Designing a minibinder against an IclR-ED domain

An arginine on one of the target's helices offers a binder both a charged tip and a long stem to pack against. Nearby lie an exposed strand edge and several hydrophobic patches. The target is an IclR-ED domain-containing protein from Actinomycetes.

Target sequence: MPAHCTSTGKALLAMLTDDELHLLYPDERLIQLTPHSLGTRTELLDAVRTIRSRGFASSKEENEEGVASLAVALASTRSPRLAVNASLPLSRMSSATEQDILTRLVAAAEEIDHLLL

Starting binder, 68 residues: MKWGRLTIKFPGGASFSIMALYPDDDPSALSPPSRRFLLFLLLIVVDRLLPVFDVDDDDYEVDYEVFN

Here is the predicted structure of the unmutated complex.
């Protein structure tokens, strides 16, 4: 299963260094599960940069057509590295729902991080 | 690197996942304690998200997947 095609996988990939990402993706072309999946390592690195900056990953139809999702990575650096996600049909992902999901995911991730300390 | 994913799916298309990234030589990715621990954590996520999705919390499926 290609991690770059899921919001949860992209959230975890954003925790890796650019050098580690080049090792995982040695070819510029990437496998795509849908026409919306990231298709090149350049696109993946750009997406990872955005995820690192804003603190969450999103996917609209990148793994499966008609499905949208949001994910956040946990702050813990202990093995295993973790990320959590919520997915729903794209038709249900309004801007208001997206924000509500994200707020709740962040709260859950913080709670889990405290348990992992 | 190995990847583990635990997913809880509800009727109507809502689902929640926790994904773990393990070093290549970590056998815990396939062990019951690791899976049970991930489920515990994922249930925290589900509990906080349930109000958004208006789903019956007794009617769900659990799926676990490990891949490279």
């Amino acid at each position: 299963m290609p991690a770059h095609c899921t919001s949860t996988g992209k959230a975890l990939l954003a925790m890796l260094t650019d050098d580690e990402l080049h090792l995982l993706y040695p070819d510029e072309r990437l496998i795509q599960l849908t026409p919306h999946s990231l298709g090149t390592r350049t696109e993946l690195l750009d997406a990872v940069r955005t995820i690192r900056s804003r603190g969450f990953a999103s996917s609209k139809e990148e793994n499966e057509e008609g499905v949208a999702s949001l994910a956040v990575a946990l702050a813990s650096t202990r093995s295993p590295r973790l990320a959590v996600n919520a997915s729903l049909p794209l038709s249900r992902m309004s801007s208001a729902t997206e924000q509500d999901i994200l707020t709740r995911l962040v709260a859950a991730a913080e709670e889990i991080d405290h348990l992992l300390l | 690197m190995k990847w583990g994913r635990l997913t809880i799916k509800f009727p109507g298309g809502a689902s929640f996942s926790i994904m773990a990234l393990y070093p290549d030589d970590d056998p815990s990715a396939l062990s019951p304690p690791s899976r049970r621990f991930l489920l515990f954590l994922l249930l925290i996520v589900v509990d906080r998200l349930l109000p958004v999705f208006d789903v019956d919390d007794d009617d769900y499926e659990v799926d676990y997947e490990v891949f490279n």

The binder's second strand pairs with the target strand from R81 to S87. Its helix lies across the target's I101 to L116 stretch, which includes that arginine, R104. All structures and binding effects here are computed, not measured, and may be mistaken. Mutations are always in the binder, and each mutant is built on and compared with the incumbent, the best design so far.

1. Q: How would you characterise the predicted impact of S15D/P51K on the bound state? A: It is essentially unaltered, so the starting design stays. D15 keeps the backbone hydrogen bond to target S87, which needs no particular side chain. In the helix, K51 gives up proline's packing on target R104 at no evident cost.

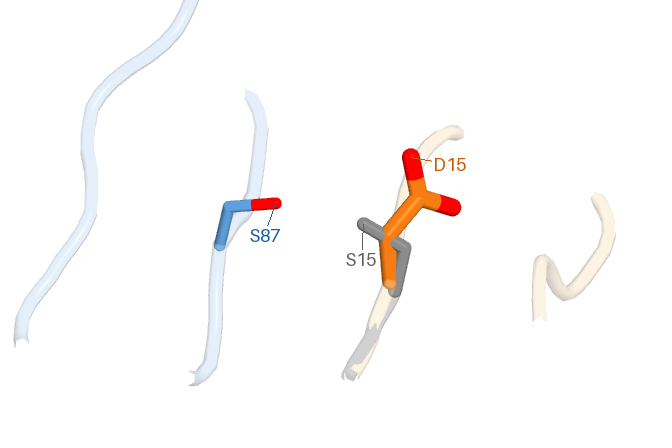
S15D beside target S87, with the old side chain gray, the new one orange and target residues blue. Dashes in these pictures mark polar contacts in a single prediction; a bond that most other predictions lack is treated as absent in the text.

2. Q: Is the predicted effect of A14I on affinity enhancing, neutral or detrimental? A: Enhancing, and this mutant becomes the incumbent. Alanine on the pairing strand only grazes target S87, L88 and P89, whereas isoleucine packs against L88. Covering that hydrophobic side chain may explain the gain, which comes despite lost packing by binder I44, R48 and P51.

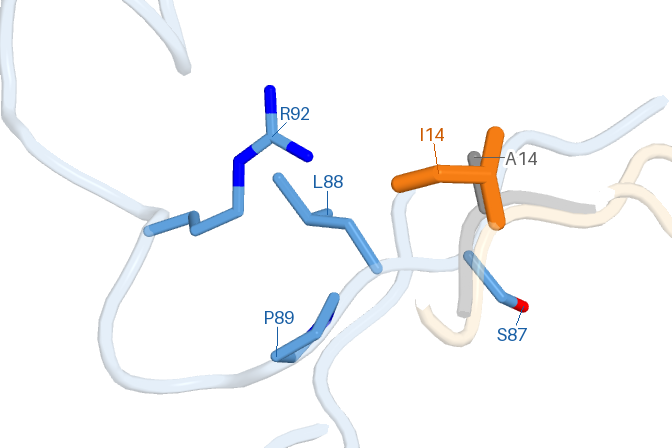
A14I with target S87, L88, P89 and R92.

3. Q: Is A20G/V52Y a neutral change as far as predicted binding goes? A: Yes, and neither mutation is kept. On the helix, valine touches only target R104, while tyrosine also reaches T97, D100 and I101 and hydrogen-bonds to D100. On the strand, glycine loses alanine's packing on target P80. The effects could cancel, or both could be small.

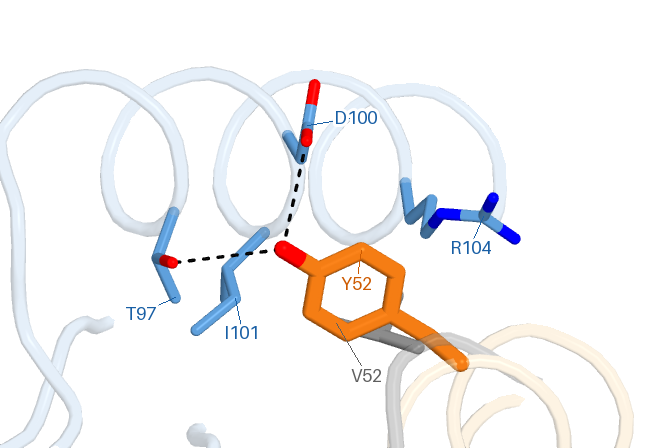
V52Y with target T97, D100, I101 and R104.

4. Q: Would A20G/S28R be expected to strengthen the binder's grip? A: No, predicted binding stays roughly where it was, and the incumbent holds. Serine in the loop has no lasting target contact, but the longer arginine hydrogen-bonds to target S79, including its backbone. G20 again loosens contact with target P80, and binder I18 slips off target L82.

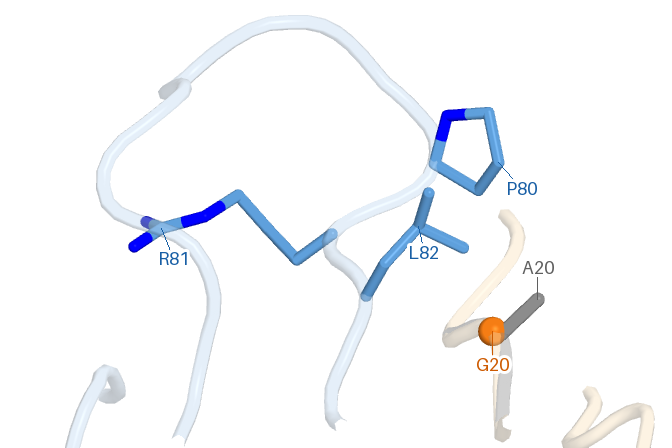
A20G with target P80, R81 and L82.

5. Q: How does S28R/V52Y alter predicted recognition of the target? A: Recognition is about the same, so the pair is dropped. R28 bonds to target S79 and Y52 to target D100, this time with A20 intact. Exposed polar groups already bond well to water, which may be why the new partners bring so little.

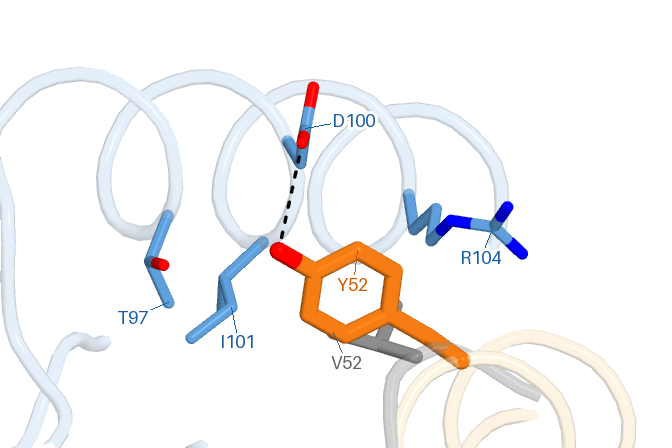
V52Y beside target T97, D100, I101 and R104.

6. Q: Does S17Y/F53M leave predicted binding better or worse than the incumbent's? A: Worse, and it is discarded. Y17 keeps the strand pairing and packs on target T8 and N85, but loses another hydrogen bond to N85. M53 retains phenylalanine's contacts with target L88 and I101 and adds a backbone hydrogen bond to R92. Binder I14, I18 and M19 each lose packing. A bulky ring may disturb the strand, or flexible methionine may fill its patch less well; the two cannot be separated here.

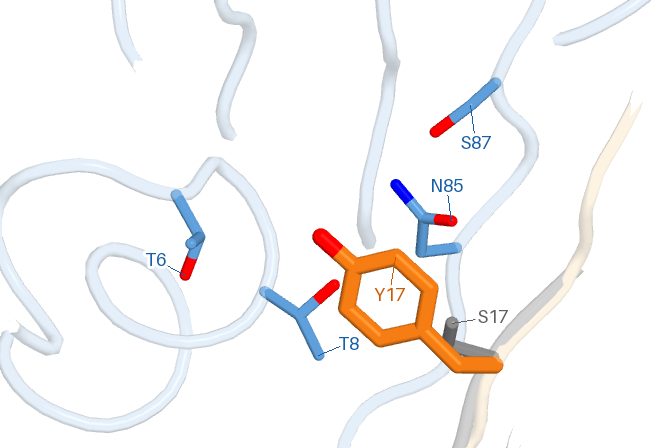
S17Y with target T6, T8, N85 and S87.

7. Q: What is R5Y/R48V predicted to do to the bound state? A: It leaves it much as it was, and the incumbent stays. Y5, on the first strand, packs on target M1 as arginine does. V48 forfeits the salt bridge to target E111 but keeps the packing on A108 and backbone hydrogen bond to R104. The charge pair therefore looks dispensable, at least in this combination.

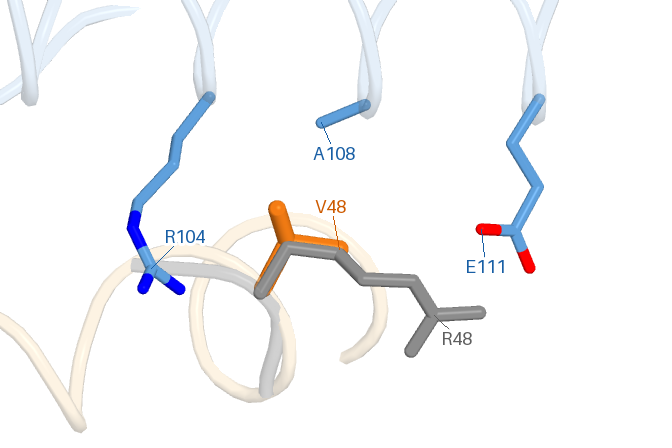
R48V with target R104, A108 and E111.

8. Q: Would you classify S28R/P33E as enhancing, neutral or detrimental for predicted affinity? A: Enhancing, and both mutations join A14I in the new incumbent. R28 makes the same bonds to target S79 that brought no net gain in mutants 4 and 5. Position 33, in the helix, has no lasting target contact as proline or glutamate. Glutamate might act through the helix's shape or charge, but the contacts do not explain the gain, and neither mutation is tested alone.

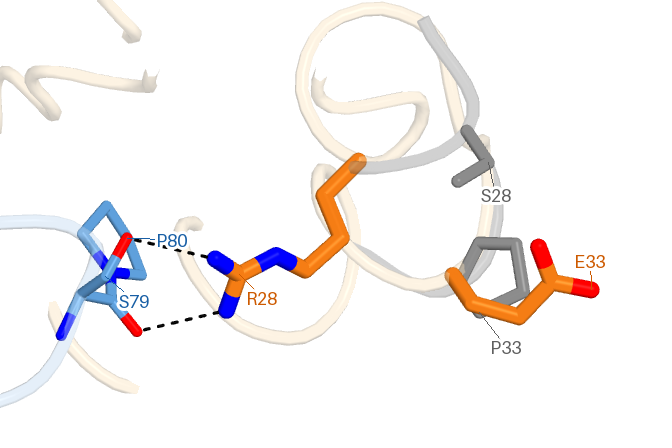
S28R and P33E with target S79 and P80.

9. Q: Is L49F/V52Y neutral for predicted binding? A: Yes, so it is not adopted. F49 keeps leucine's contacts with target I101, R104 and L105 and adds A86, while Y52 again bonds to target D100. However, binder I14 and F53 both leave target L88, and F53 also leaves I101. The larger rings seem to displace existing packing as they add their own.

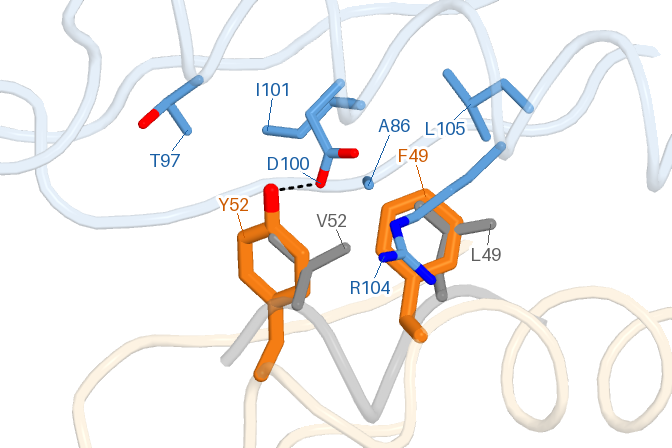
L49F and V52Y with target A86, T97, D100, I101, R104 and L105.

10. Q: Would W3F/A20G tighten the modelled grip on the target? A: No, it stays about level, and the incumbent remains. The smaller F3 still covers target A3 and L12 but no longer reaches L13. G20 only brushes target P80. Both trims appear tolerable, perhaps helped by new contacts from binder S17 and F53.

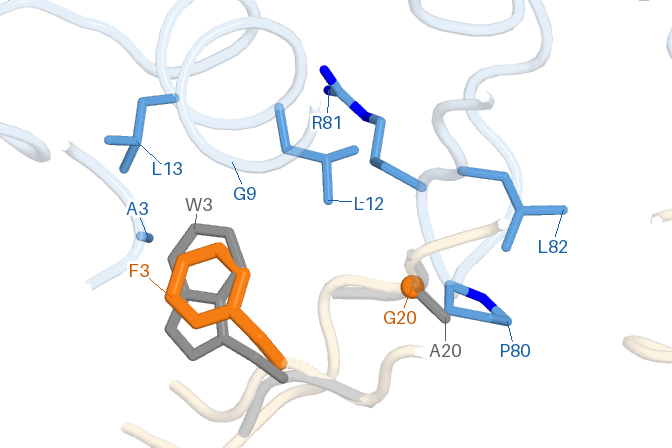
W3F and A20G with target A3, G9, L12, L13, P80, R81 and L82.

11. Q: How does S34N change recognition in the prediction? A: It hardly changes, and serine is retained. Neither small polar side chain holds a target contact from this helix position. Binder I18 regains its packing on target L82 without evident benefit.

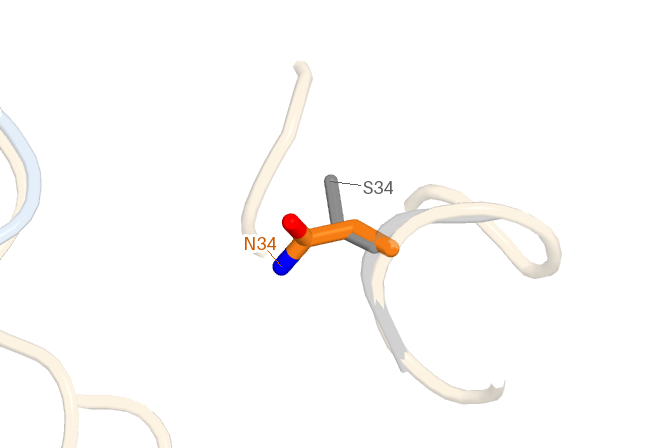
S34N, with no target residue close enough to be drawn.

12. Q: Is the binder predicted to bind better or worse with V52Y alone? A: Neither, so valine stays. Tyrosine again spreads from target R104 onto T97, D100 and I101 and bonds to D100. Meanwhile, binder R48 loses its hydrogen bond to target R104, and binder L49 its packing on target I101. Even in isolation, the ring seems to trade one set of contacts for another.

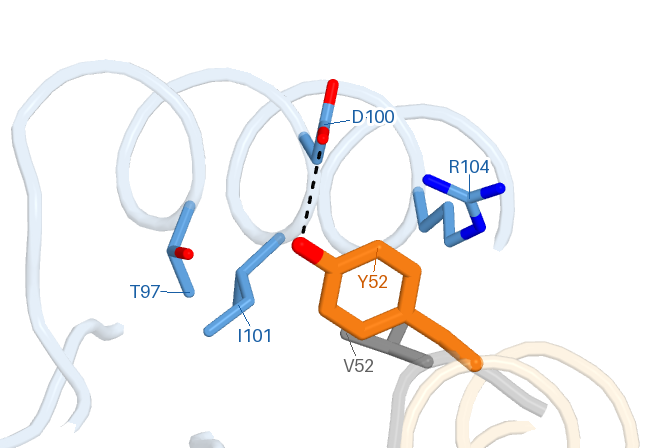
V52Y alone, with target T97, D100, I101 and R104.

13. Q: How would you describe the computed impact of R5L/I14Q on the bound state? A: There is little impact, and the incumbent stands. L5 lets go of target M1, and polar Q14 merely grazes target L88. Binder P51 and V52 gain packing around target D100, I101 and R104, which may compensate. Useful as A14I appears, its L88 contact is apparently not essential here.

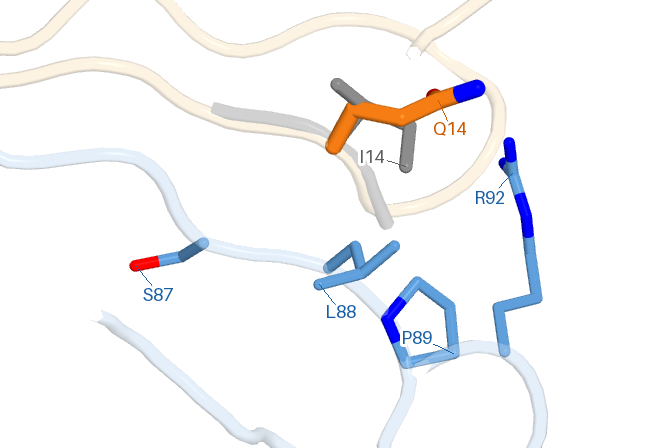
I14Q with target S87, L88, P89 and R92.

14. Q: For predicted affinity, is M19I/L41Y enhancing, neutral or detrimental? A: Detrimental, and it is set aside. On the strand, I19 keeps the backbone bond to target A83 and packing on T8 and L12, but exchanges G9 packing for A83. On the helix, Y41 extends leucine's contact with target I112 to L115 and L116. Elsewhere, binder M1 leaves target L16 and L24, and binder R5 leaves target M1. This loosened N-terminus may account for the decline, though either mutation could be responsible.

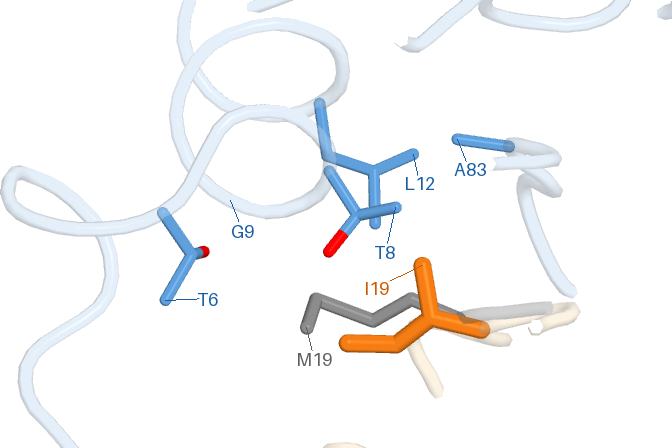
M19I with target T6, T8, G9, L12 and A83.

15. Q: Is L21F a neutral change for modelled binding? A: No, it is detrimental, and leucine is kept. Both residues pair with the backbone of target R81, but phenylalanine also packs on target L16. Binder M1 loses that same leucine along with target L24, and binder R5 loses target M1. The ring probably displaces the N-terminal methionine, costing more than it adds.

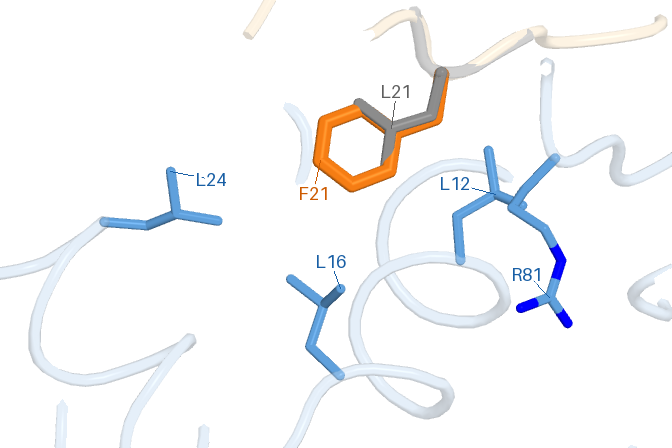
L21F with target L12, L16, L24 and R81.

16. Q: Would I14V/V52Y strengthen the predicted grip? A: No, binding looks about equal, and the incumbent is unchanged. The shorter V14 falls out of contact with target L88. Y52 repeats its exchange from mutant 12, gaining the bond to target D100 while binder R48 and L49 each lose a contact.

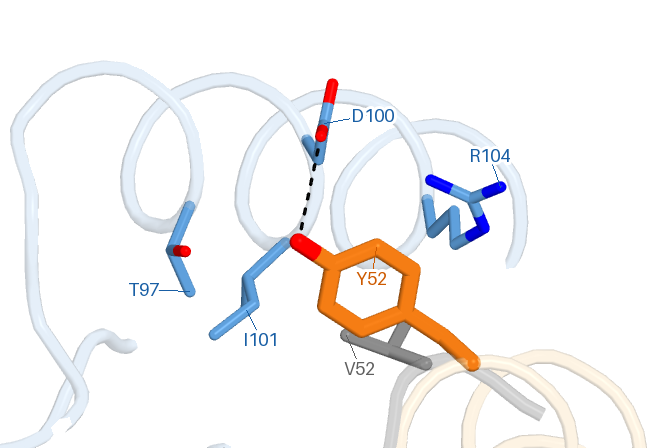
V52Y near target T97, D100, I101 and R104.

The best design overall is mutant 8, carrying A14I/S28R/P33E. It is predicted to bind better than the start, and its interface is modelled with confidence.

Final sequence: MKWGRLTIKFPGGISFSIMALYPDDDPRALSPESRRFLLFLLLIVVDRLLPVFDVDDDDYEVDYEVFN

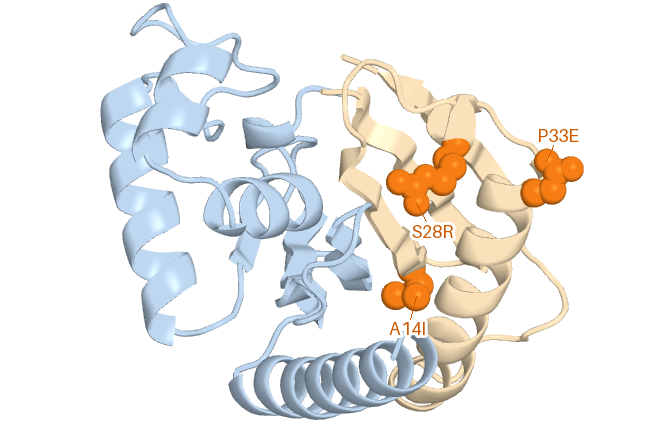
The final complex, with the target pale blue, the binder pale orange and side chains that differ from the start as orange spheres.

What does this target want? The predictions favor a paired strand flanked by hydrophobic packing. Binder positions 15, 17, 19 and 21 supply backbone bonds to target S87, N85, A83 and R81. The favored side chains are serine at 17, methionine at 19 and leucine at 21, with isoleucine at 14 beside target L88. On the binder's helix, nonpolar F37, L41, I44, V45, L49 and F53 cover the surface from target L88 and I101 to L116. Binder M1 rests on target L16 and L24, and either tryptophan or phenylalanine serves at 3. Arginine at 28 and glutamate at 33 are supported as a pair.

The predictions argue against phenylalanine at 21, the pairs S17Y/F53M and M19I/L41Y, and more tentatively anything that dislodges binder M1. Tyrosine at 52 is tolerated but brings no predicted gain, so a new contact is best judged together with whatever it displaces.